# Nanobody variants against a nuclear transport factor 2 family protein

The target is a nuclear transport factor 2 family protein from Hyphomicrobiales.

Target sequence: MPMFEDQIWRSEERLWLEGPAAYGELLHELCVMVFPAPVGILQGDAIIESLRGVPRWQGVTMTDKLLREPNSDTAMLAYKAEGRRQGSPPYHAYCSSSYVRRGDRWQMTHHQQTPAG

Starting nanobody, numbered sequentially along the chain: QVQLVESGGGSVQAGGSLRLSCAASGSTISNYVIGWFRQAPGKEREGVAALNGNSGSTYYANSVKGRFTVSLDNAKNTVYLQMNSLKPEDTALYYCAAMSLVEGYFGYPQGYPYWGQGTQVTVSA

The predicted pose of the binder on its target:
């Protein structure tokens, strides 16, 4: 399995657990995120600004993981997430993401969550 | 960190109206989805309405569509829930909650890290 797969999955995990600095490092400037109403479609500075002063998930477990490489510079992910916060029941969602290679780094270009209950 | 305080609860007769307020401090509402939830005795907490503080988009549970309206006063950093045509089944403890635009979903309380203390609404027949 290509060495970059582990880096991409670590990036996905960091985007659940870490805040604006990680997003600034890991998001492509054209990244689009899609969430159920009323959030809808997020892009640009709204993504990072929405995280300021917000606690992140304390843990995440990713199962049913799939990674596909349409070419050597593109990766697509699908997985089921369990997000955990102290004092709350777990959050479950099916997720999809895409990444592109930019030099020595992979940056997220798309992310979508579909709550699974 | 954002702190939320609800107010405006009380008792009304069926058919009446109330307006609830959710005042936020510590951060601007434009960074959040603000959700209204309610919990009746012996029932699970349920989503009622939500407002995207960034885009202004709103969402309503089917049971309240056409009767409840959520709105935002940016100057006061406050979200309102206007409740019209109230019914006895609307009786509940009402909460406002805030979540990041990145990780939220309307009907799922687990997506909301910040909660107010709740305000009681009682609708008598």
């Amino acid at each position: 399995m290509p060495m970059f797969e582990d880096q991409i999955w670590r990036s996905e995990e960091r985007l659940w657990l870490e805040g604006p600095a990680a997003y600034g490092e890991l998001l492509h400037e054209l990244c689009v995120m899609v969430f159920p109403a009323p959030v809808g479609i997020l892009q640009g500075d709204a993504i990072i600004e929405s995280l300021r002063g917000v606690p992140r998930w304390q843990g995440v477990t990713m199962t049913d993981k799939l990674l596909r490489e349409p070419n050597s510079d593109t990766a697509m992910l699908a997985y089921k997430a369990e997000g955990r916060r102290q004092g709350s029941p777990p959050y479950h969602a099916y997720c999809s993401s895409s990444y592109v290679r930019r030099g020595d780094r992979w940056q997220m270009t798309h992310h979508q969550q579909t709550p699974a209950g | 960190q954002v702190q939320l305080v609800e107010s405006g609860g009380g008792s009304v007769q069926a058919g009446g109206s109330l307006r609830l307020s959710c005042a936020a401090s510590g951060s601007t509402i434009s960074n959040y989805v603000i959700g209204w939830f309610r919990q009746a005795p012996g029932k699970e907490r349920e989503g009622v309405a939500a407002l995207n503080g960034n885009s202004g988009s709103t969402y309503y549970a089917n049971s309240v569509k056409g009767r409840f309206t959520v709105s935002l006063d940016n100057a006061k950093n406050t979200v309102y829930l206007q409740m019209n045509s109230l019914k006895p089944e609307d009786t509940a403890l009402y909460y406002c909650a805030a979540m990041s635009l990145v990780e939220g979903y309307f009907g799922y309380p687990q997506g909301y890290p910040y909660w107010g203390q709740g305000t009681q609404v009682t609708v008598s027949a």

Nothing here was measured in a lab: every structure and outcome is a computed prediction.

## 1. S100→I

Q: The binder's S100, in CDR3, hydrogen-bonds to the backbone of target S50 and touches V54. What does S100→I do?

A: It is predicted to weaken binding, and the variant cannot be placed reliably. Isoleucine lacks the hydroxyl and may be too bulky here. The starting design remains the current lead.

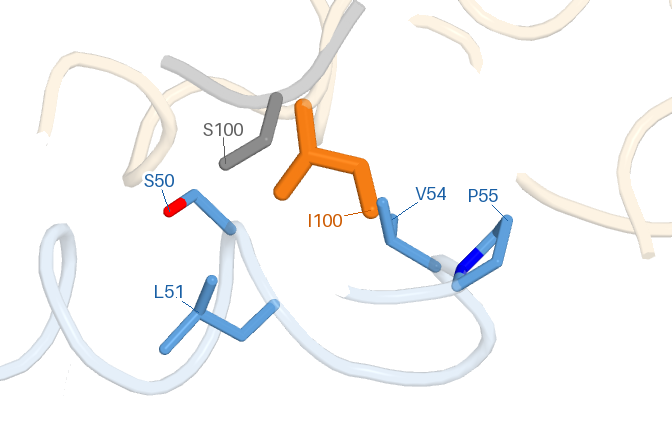
S100→I overlaid on the earlier pose near target S50 and V54, with the old side chain gray, the new one orange and target residues blue. These views use one predicted model apiece and draw its polar contacts as dashes; only those that persist from model to model count as bonds in the text.

## 2. Q110→I

Q: Q110 in CDR3 rests against target P89 and Y91. Can isoleucine take its place?

A: The modelled interface deteriorates, leaving no dependable pose. A branched, nonpolar residue may fit less well than flexible glutamine. Q110 stays.

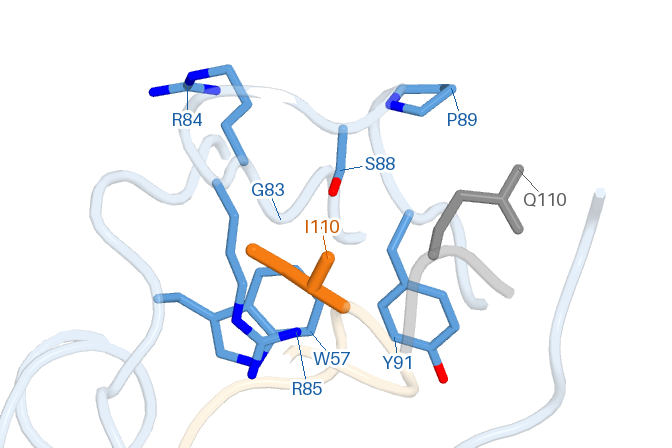
Q110→I overlaid on the earlier pose near target P89 and Y91.

## 3. G104→E

Q: G104 in CDR3 only grazes target F35, P36 and V39. What follows from G104→E?

A: The variant is expected to be a weaker binder, and its placement is uncertain. A charged side chain probably suits this nonpolar patch poorly, or the loop may need glycine's flexibility. G104 stays.

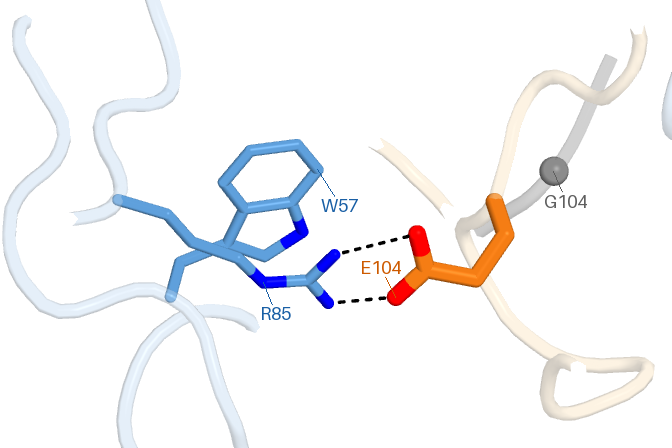
G104→E with target W57 and R85.

## 4. E103→D

Q: E103 in CDR3 forms salt bridges with target R56 and R85, and both hydrogen-bonds to and leans on W57. What if it shortens to aspartate?

A: The modelled interface improves, making this the current lead. D103 keeps the salt bridges and hydrogen bond but no longer leans on W57. The shorter side chain may hold its polar group in place more easily.

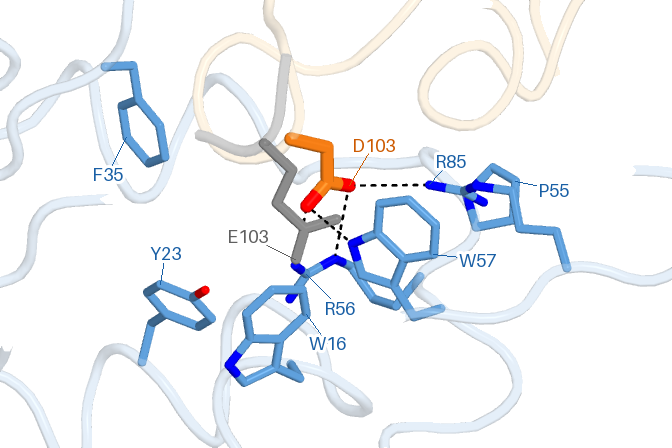
E103→D with target R56, W57 and R85.

## 5. P113→A

Q: The ring of P113 in CDR3 meets target P55 and R85. How does P113→A fare?

A: Predicted binding is about the same. A113 retains P55 and loses R85, while gains and losses elsewhere seem to balance. The current lead keeps proline.

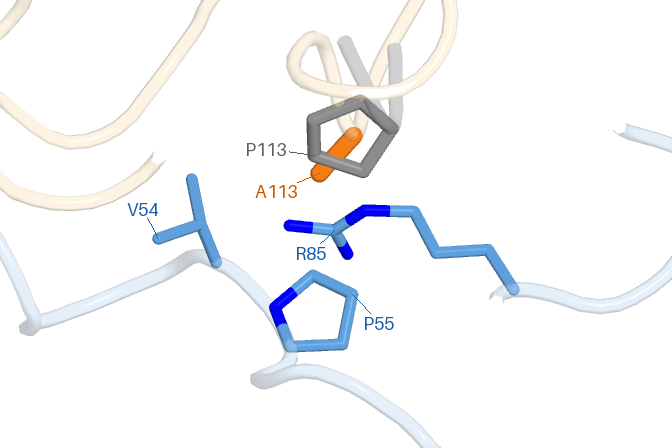
P113→A with target P55 and R85.

## 6. Y59→W

Q: Y59 in CDR2 lies against target A37 and P38. What does the larger tryptophan do?

A: Y59→W is predicted to weaken binding and is dropped. W59 touches only P38, and the binder's V33 loses that proline while S57 and F106 gain it. The larger ring may unsettle the fit around this target loop.

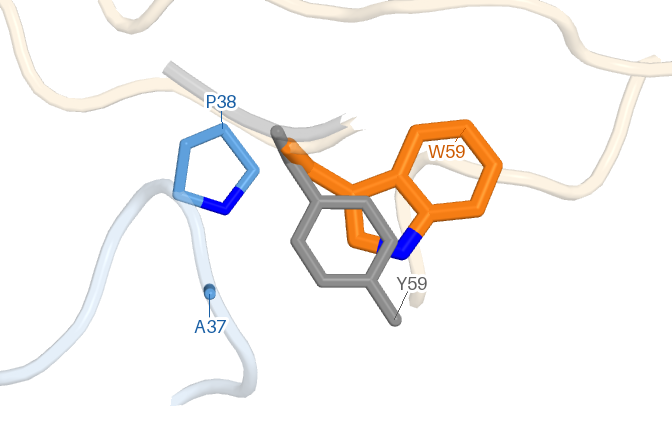
Y59→W with target A37 and P38.

## 7. F106→W and Y108→D

Q: In CDR3, F106 brushes target A37 and P38, while Y108 lies on Y91 and G117. What happens with F106→W and Y108→D together?

A: The modelled interface deteriorates, and neither is kept. W106 settles against target P38, but D108 holds no lasting contact. Losing the tyrosine is a plausible cause, though the substitutions cannot be separated.

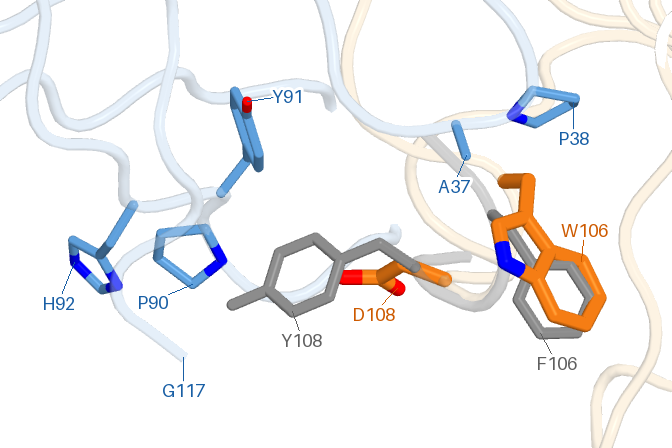
F106→W and Y108→D with target A37, P38, Y91 and G117.

## 8. Y114→F

Q: Y114 in CDR3 hydrogen-bonds to the backbone of target G53 and touches P55. What if its hydroxyl goes?

A: Y114→F is expected to be a stronger binder and becomes the current lead. F114 gives up the hydrogen bond and lies across target V54 and P55, which probably favor a purely nonpolar ring.

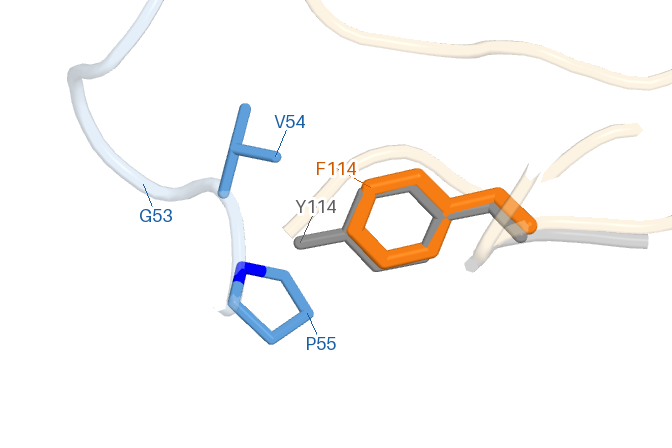
Y114→F with target G53, V54 and P55.

## 9. S100→D

Q: The binder's S100 now hydrogen-bonds to both backbone and side chain of target S50, and touches V54. How does aspartate compare?

A: The modelled interface deteriorates sharply, with no trustworthy pose. Since isoleucine also fared poorly, this site may have little room for anything larger than serine, and burying a charge could add to the cost. S100 stays.

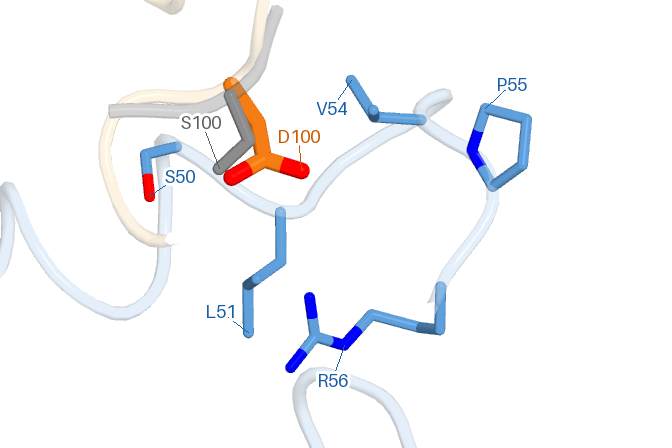
S100→D with target S50, L51 and V54.

## 10. G111→I

Q: G111 in CDR3 scarcely reaches target W57 and R85. What does G111→I bring?

A: Predicted binding holds level, so the current lead is unchanged. I111 nestles against target W57 and Y91 and makes a backbone hydrogen bond to R85. Why these contacts bring no gain is unclear.

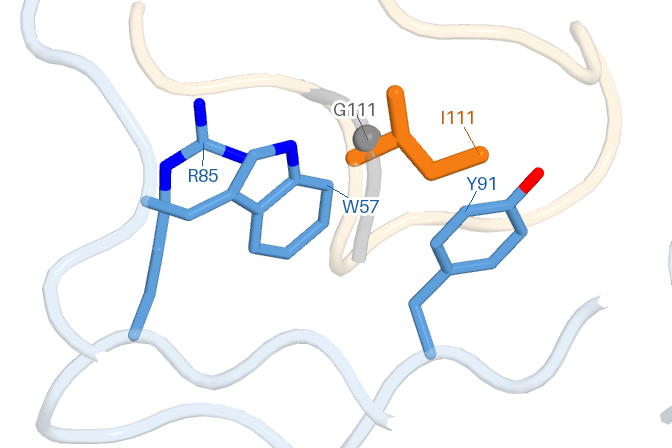
G111→I with target W57, R85 and Y91.

## 11. Y105→F

Q: Y105 in CDR3 contacts target P36 and P115. What is the effect of Y105→F?

A: It is predicted to strengthen binding greatly, giving a new current lead. F105 sits among target F35, P36, V39 and Y91, where a ring without a hydroxyl is probably easier to bury. The binder's S100 also trades its hydrogen bonds for close contact with target S50 and L51.

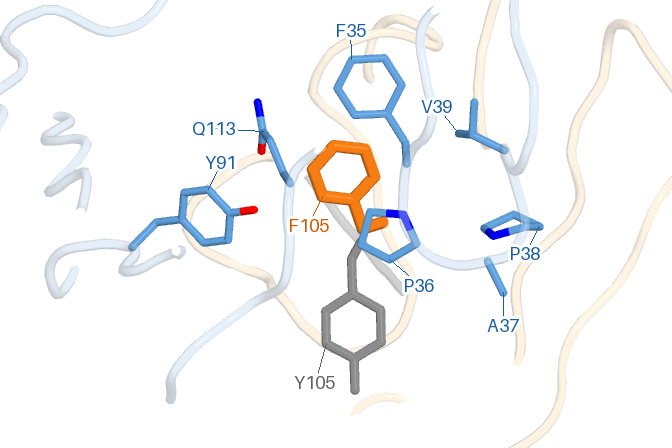
Y105→F with target F35, P36, V39 and Y91.

## 12. L101→W

Q: L101 in CDR3 touches target L42 and S50, and its backbone hydrogen-bonds to S50. How does tryptophan fare?

A: This variant is expected to be a much weaker binder, so leucine stays. W101 also reaches target A46, but the backbone hydrogen bond disappears and the binder's S100 loses S50 and L51. The bulky ring may push the loop off the target helix.

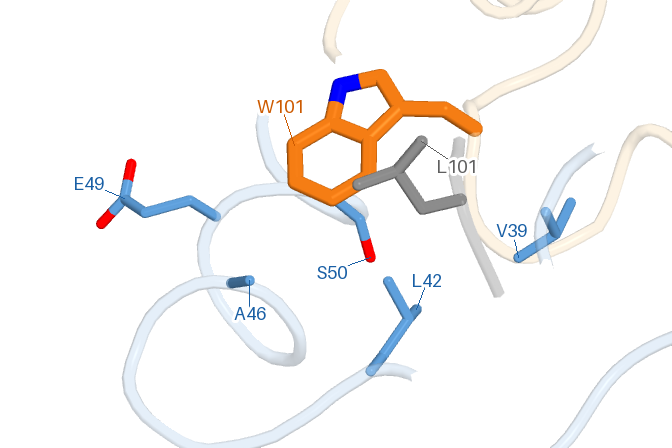
L101→W with target L42, A46 and S50.

## 13. Y32→L and M99→K

Q: Y32 in CDR1 and M99 in CDR3 both touch target V54. What do Y32→L and M99→K do together?

A: The modelled interface is about as good as before, and neither is adopted. Both new residues merely skim the target, while the binder's N31, S57 and Y59 gain contacts that may compensate.

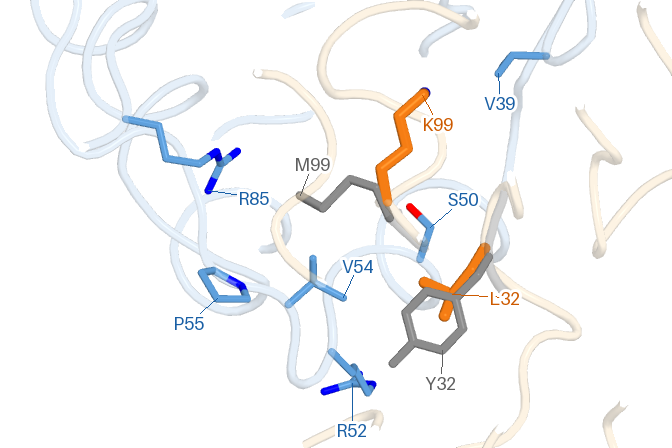
Y32→L and M99→K with target V39, S50 and V54.

## 14. T58→I and G111→I

Q: T58 in CDR2 lightly touches target P38, and G111 in CDR3 grazes W57 and R85. What if both become isoleucine?

A: The modelled interface improves greatly, and both enter the current lead. I111 again meets target W57 and Y91 and hydrogen-bonds to R85 through its backbone. I58 remains peripheral, though its neighbor Y59 regains target P38. G111→I alone made no difference before F105 was present, and T58→I is untested alone, so neither can take the credit.

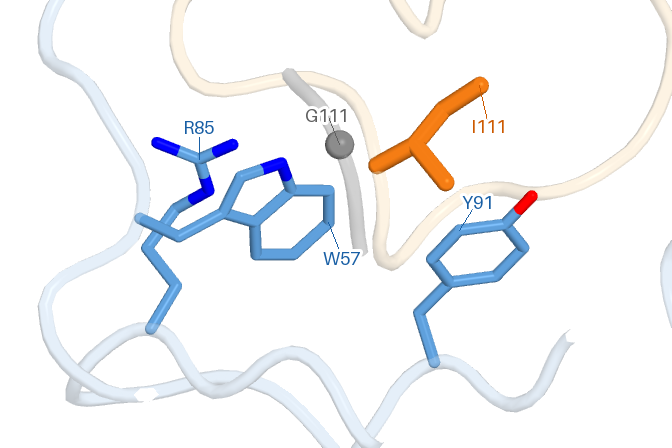
G111→I with target W57, R85 and Y91.

## 15. A50→W

Q: The binder's A50, in CDR2, sits against target P38. What does A50→W do?

A: It is predicted to weaken binding severely, and no reliable pose emerges. Where a methyl group already reaches the proline, an indole probably has no room. A50 stays.

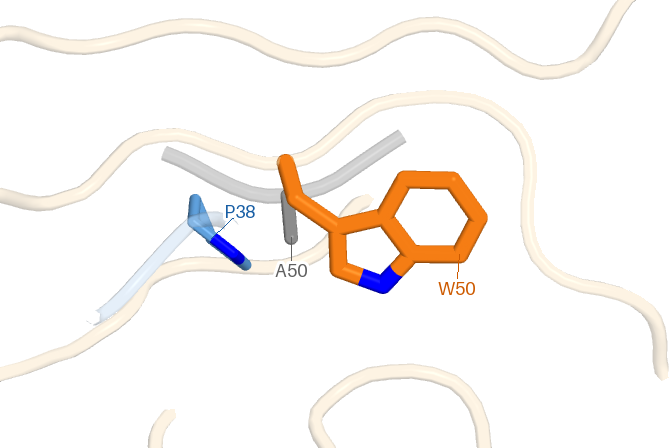
A50→W with target P38.

## 16. N31→Y

Q: N31 in CDR1 just reaches target E49 and S50. How does N31→Y compare?

A: Expected binding hardly moves, and asparagine is retained. Y31 lies along target A46, E49 and S50, but added contact on this partly polar helix surface may be worth little.

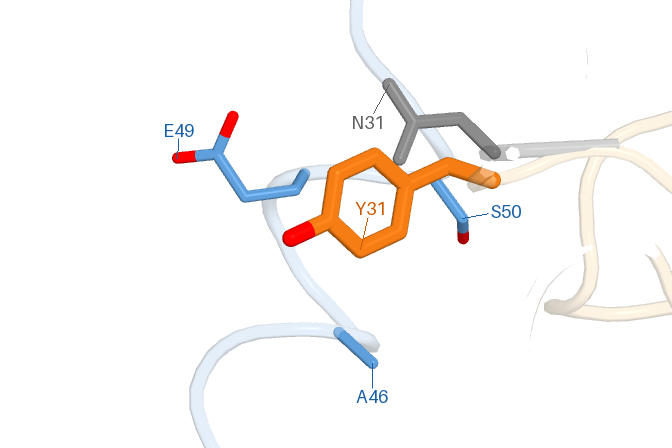
N31→Y with target A46, E49 and S50.

## 17. Y108→W

Q: Y108 in CDR3 touches target Y91, P115 and G117, and hydrogen-bonds to the G117 backbone. What about tryptophan?

A: A much weaker binder is expected, so tyrosine stays. W108 touches the same residues without the hydrogen bond, and the binder's Y59, S100 and L101 lose contacts. Tyrosine's size and hydroxyl may both matter.

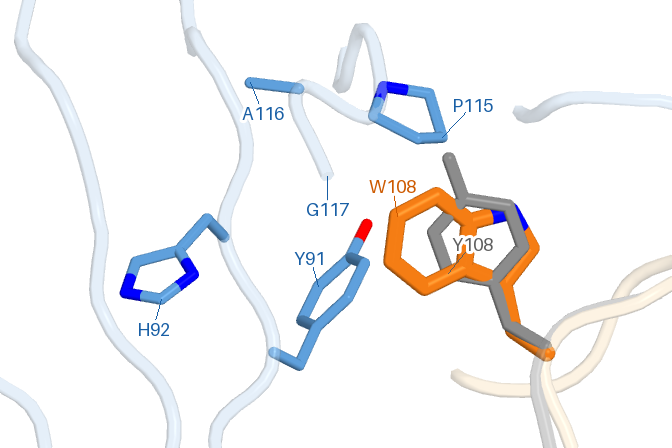
Y108→W with target Y91, P115 and G117.

## 18. D103→Q

Q: The binder's D103 now forms a salt bridge with target R56 and hydrogen-bonds to W57 and Q113. What if it becomes neutral glutamine?

A: Predicted binding is essentially unchanged, and D103 stays. Q103 hydrogen-bonds to the same target residues and also touches F35. This suggests that polar contacts can stand in for the charge.

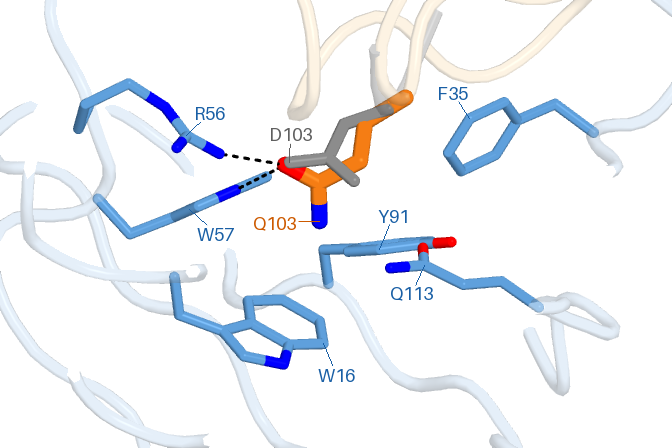
D103→Q with target F35, R56, W57 and Q113.

## The final design

The best design is variant 14, carrying T58→I, E103→D, Y105→F, G111→I and Y114→F. Its interface is confidently modelled, and it is expected to be a much stronger binder than the start.

Final sequence: QVQLVESGGGSVQAGGSLRLSCAASGSTISNYVIGWFRQAPGKEREGVAALNGNSGSIYYANSVKGRFTVSLDNAKNTVYLQMNSLKPEDTALYYCAAMSLVDGFFGYPQIYPFWGQGTQVTVSA

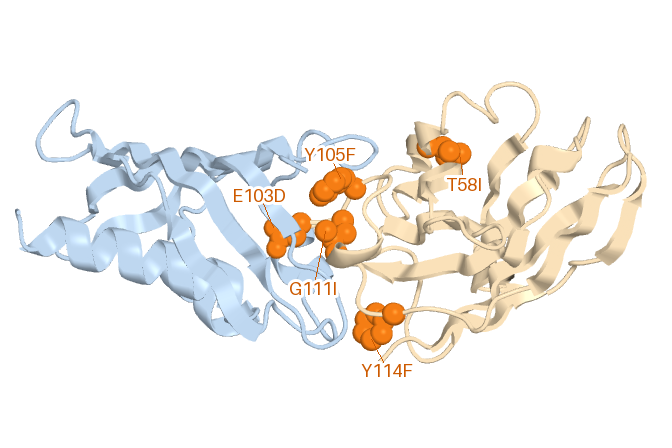
The final complex, with the target pale blue, the binder pale orange and side chains that differ from the start as orange spheres.

## What the predictions favor

CDR3 carries most of the interface. Along the target helix around I47, S50 and L51, the predictions favor a small serine at binder position 100, followed by the aliphatic L101 and V102. Position 103 suits aspartate or glutamine, able to bond with target R56, W57 and Q113.

Phenylalanine is preferred to tyrosine at binder position 105, near target P36 and Y91, and at 114, over V54 and P55. Position 108 favors tyrosine, which hydrogen-bonds to target G117. G104 and Q110 are best retained. Isoleucine at 111 fits against target W57 and Y91, with a gain predicted only alongside I58 and F105. In CDR2, a small A50, with N52 and Y59, holds the target loop at P38.

The predictions argue against tryptophan at binder positions 50, 59, 101 and 108, acidic residues at 100 and 104, and isoleucine at 100 and 110. This target appears to reward a close fit more than added bulk.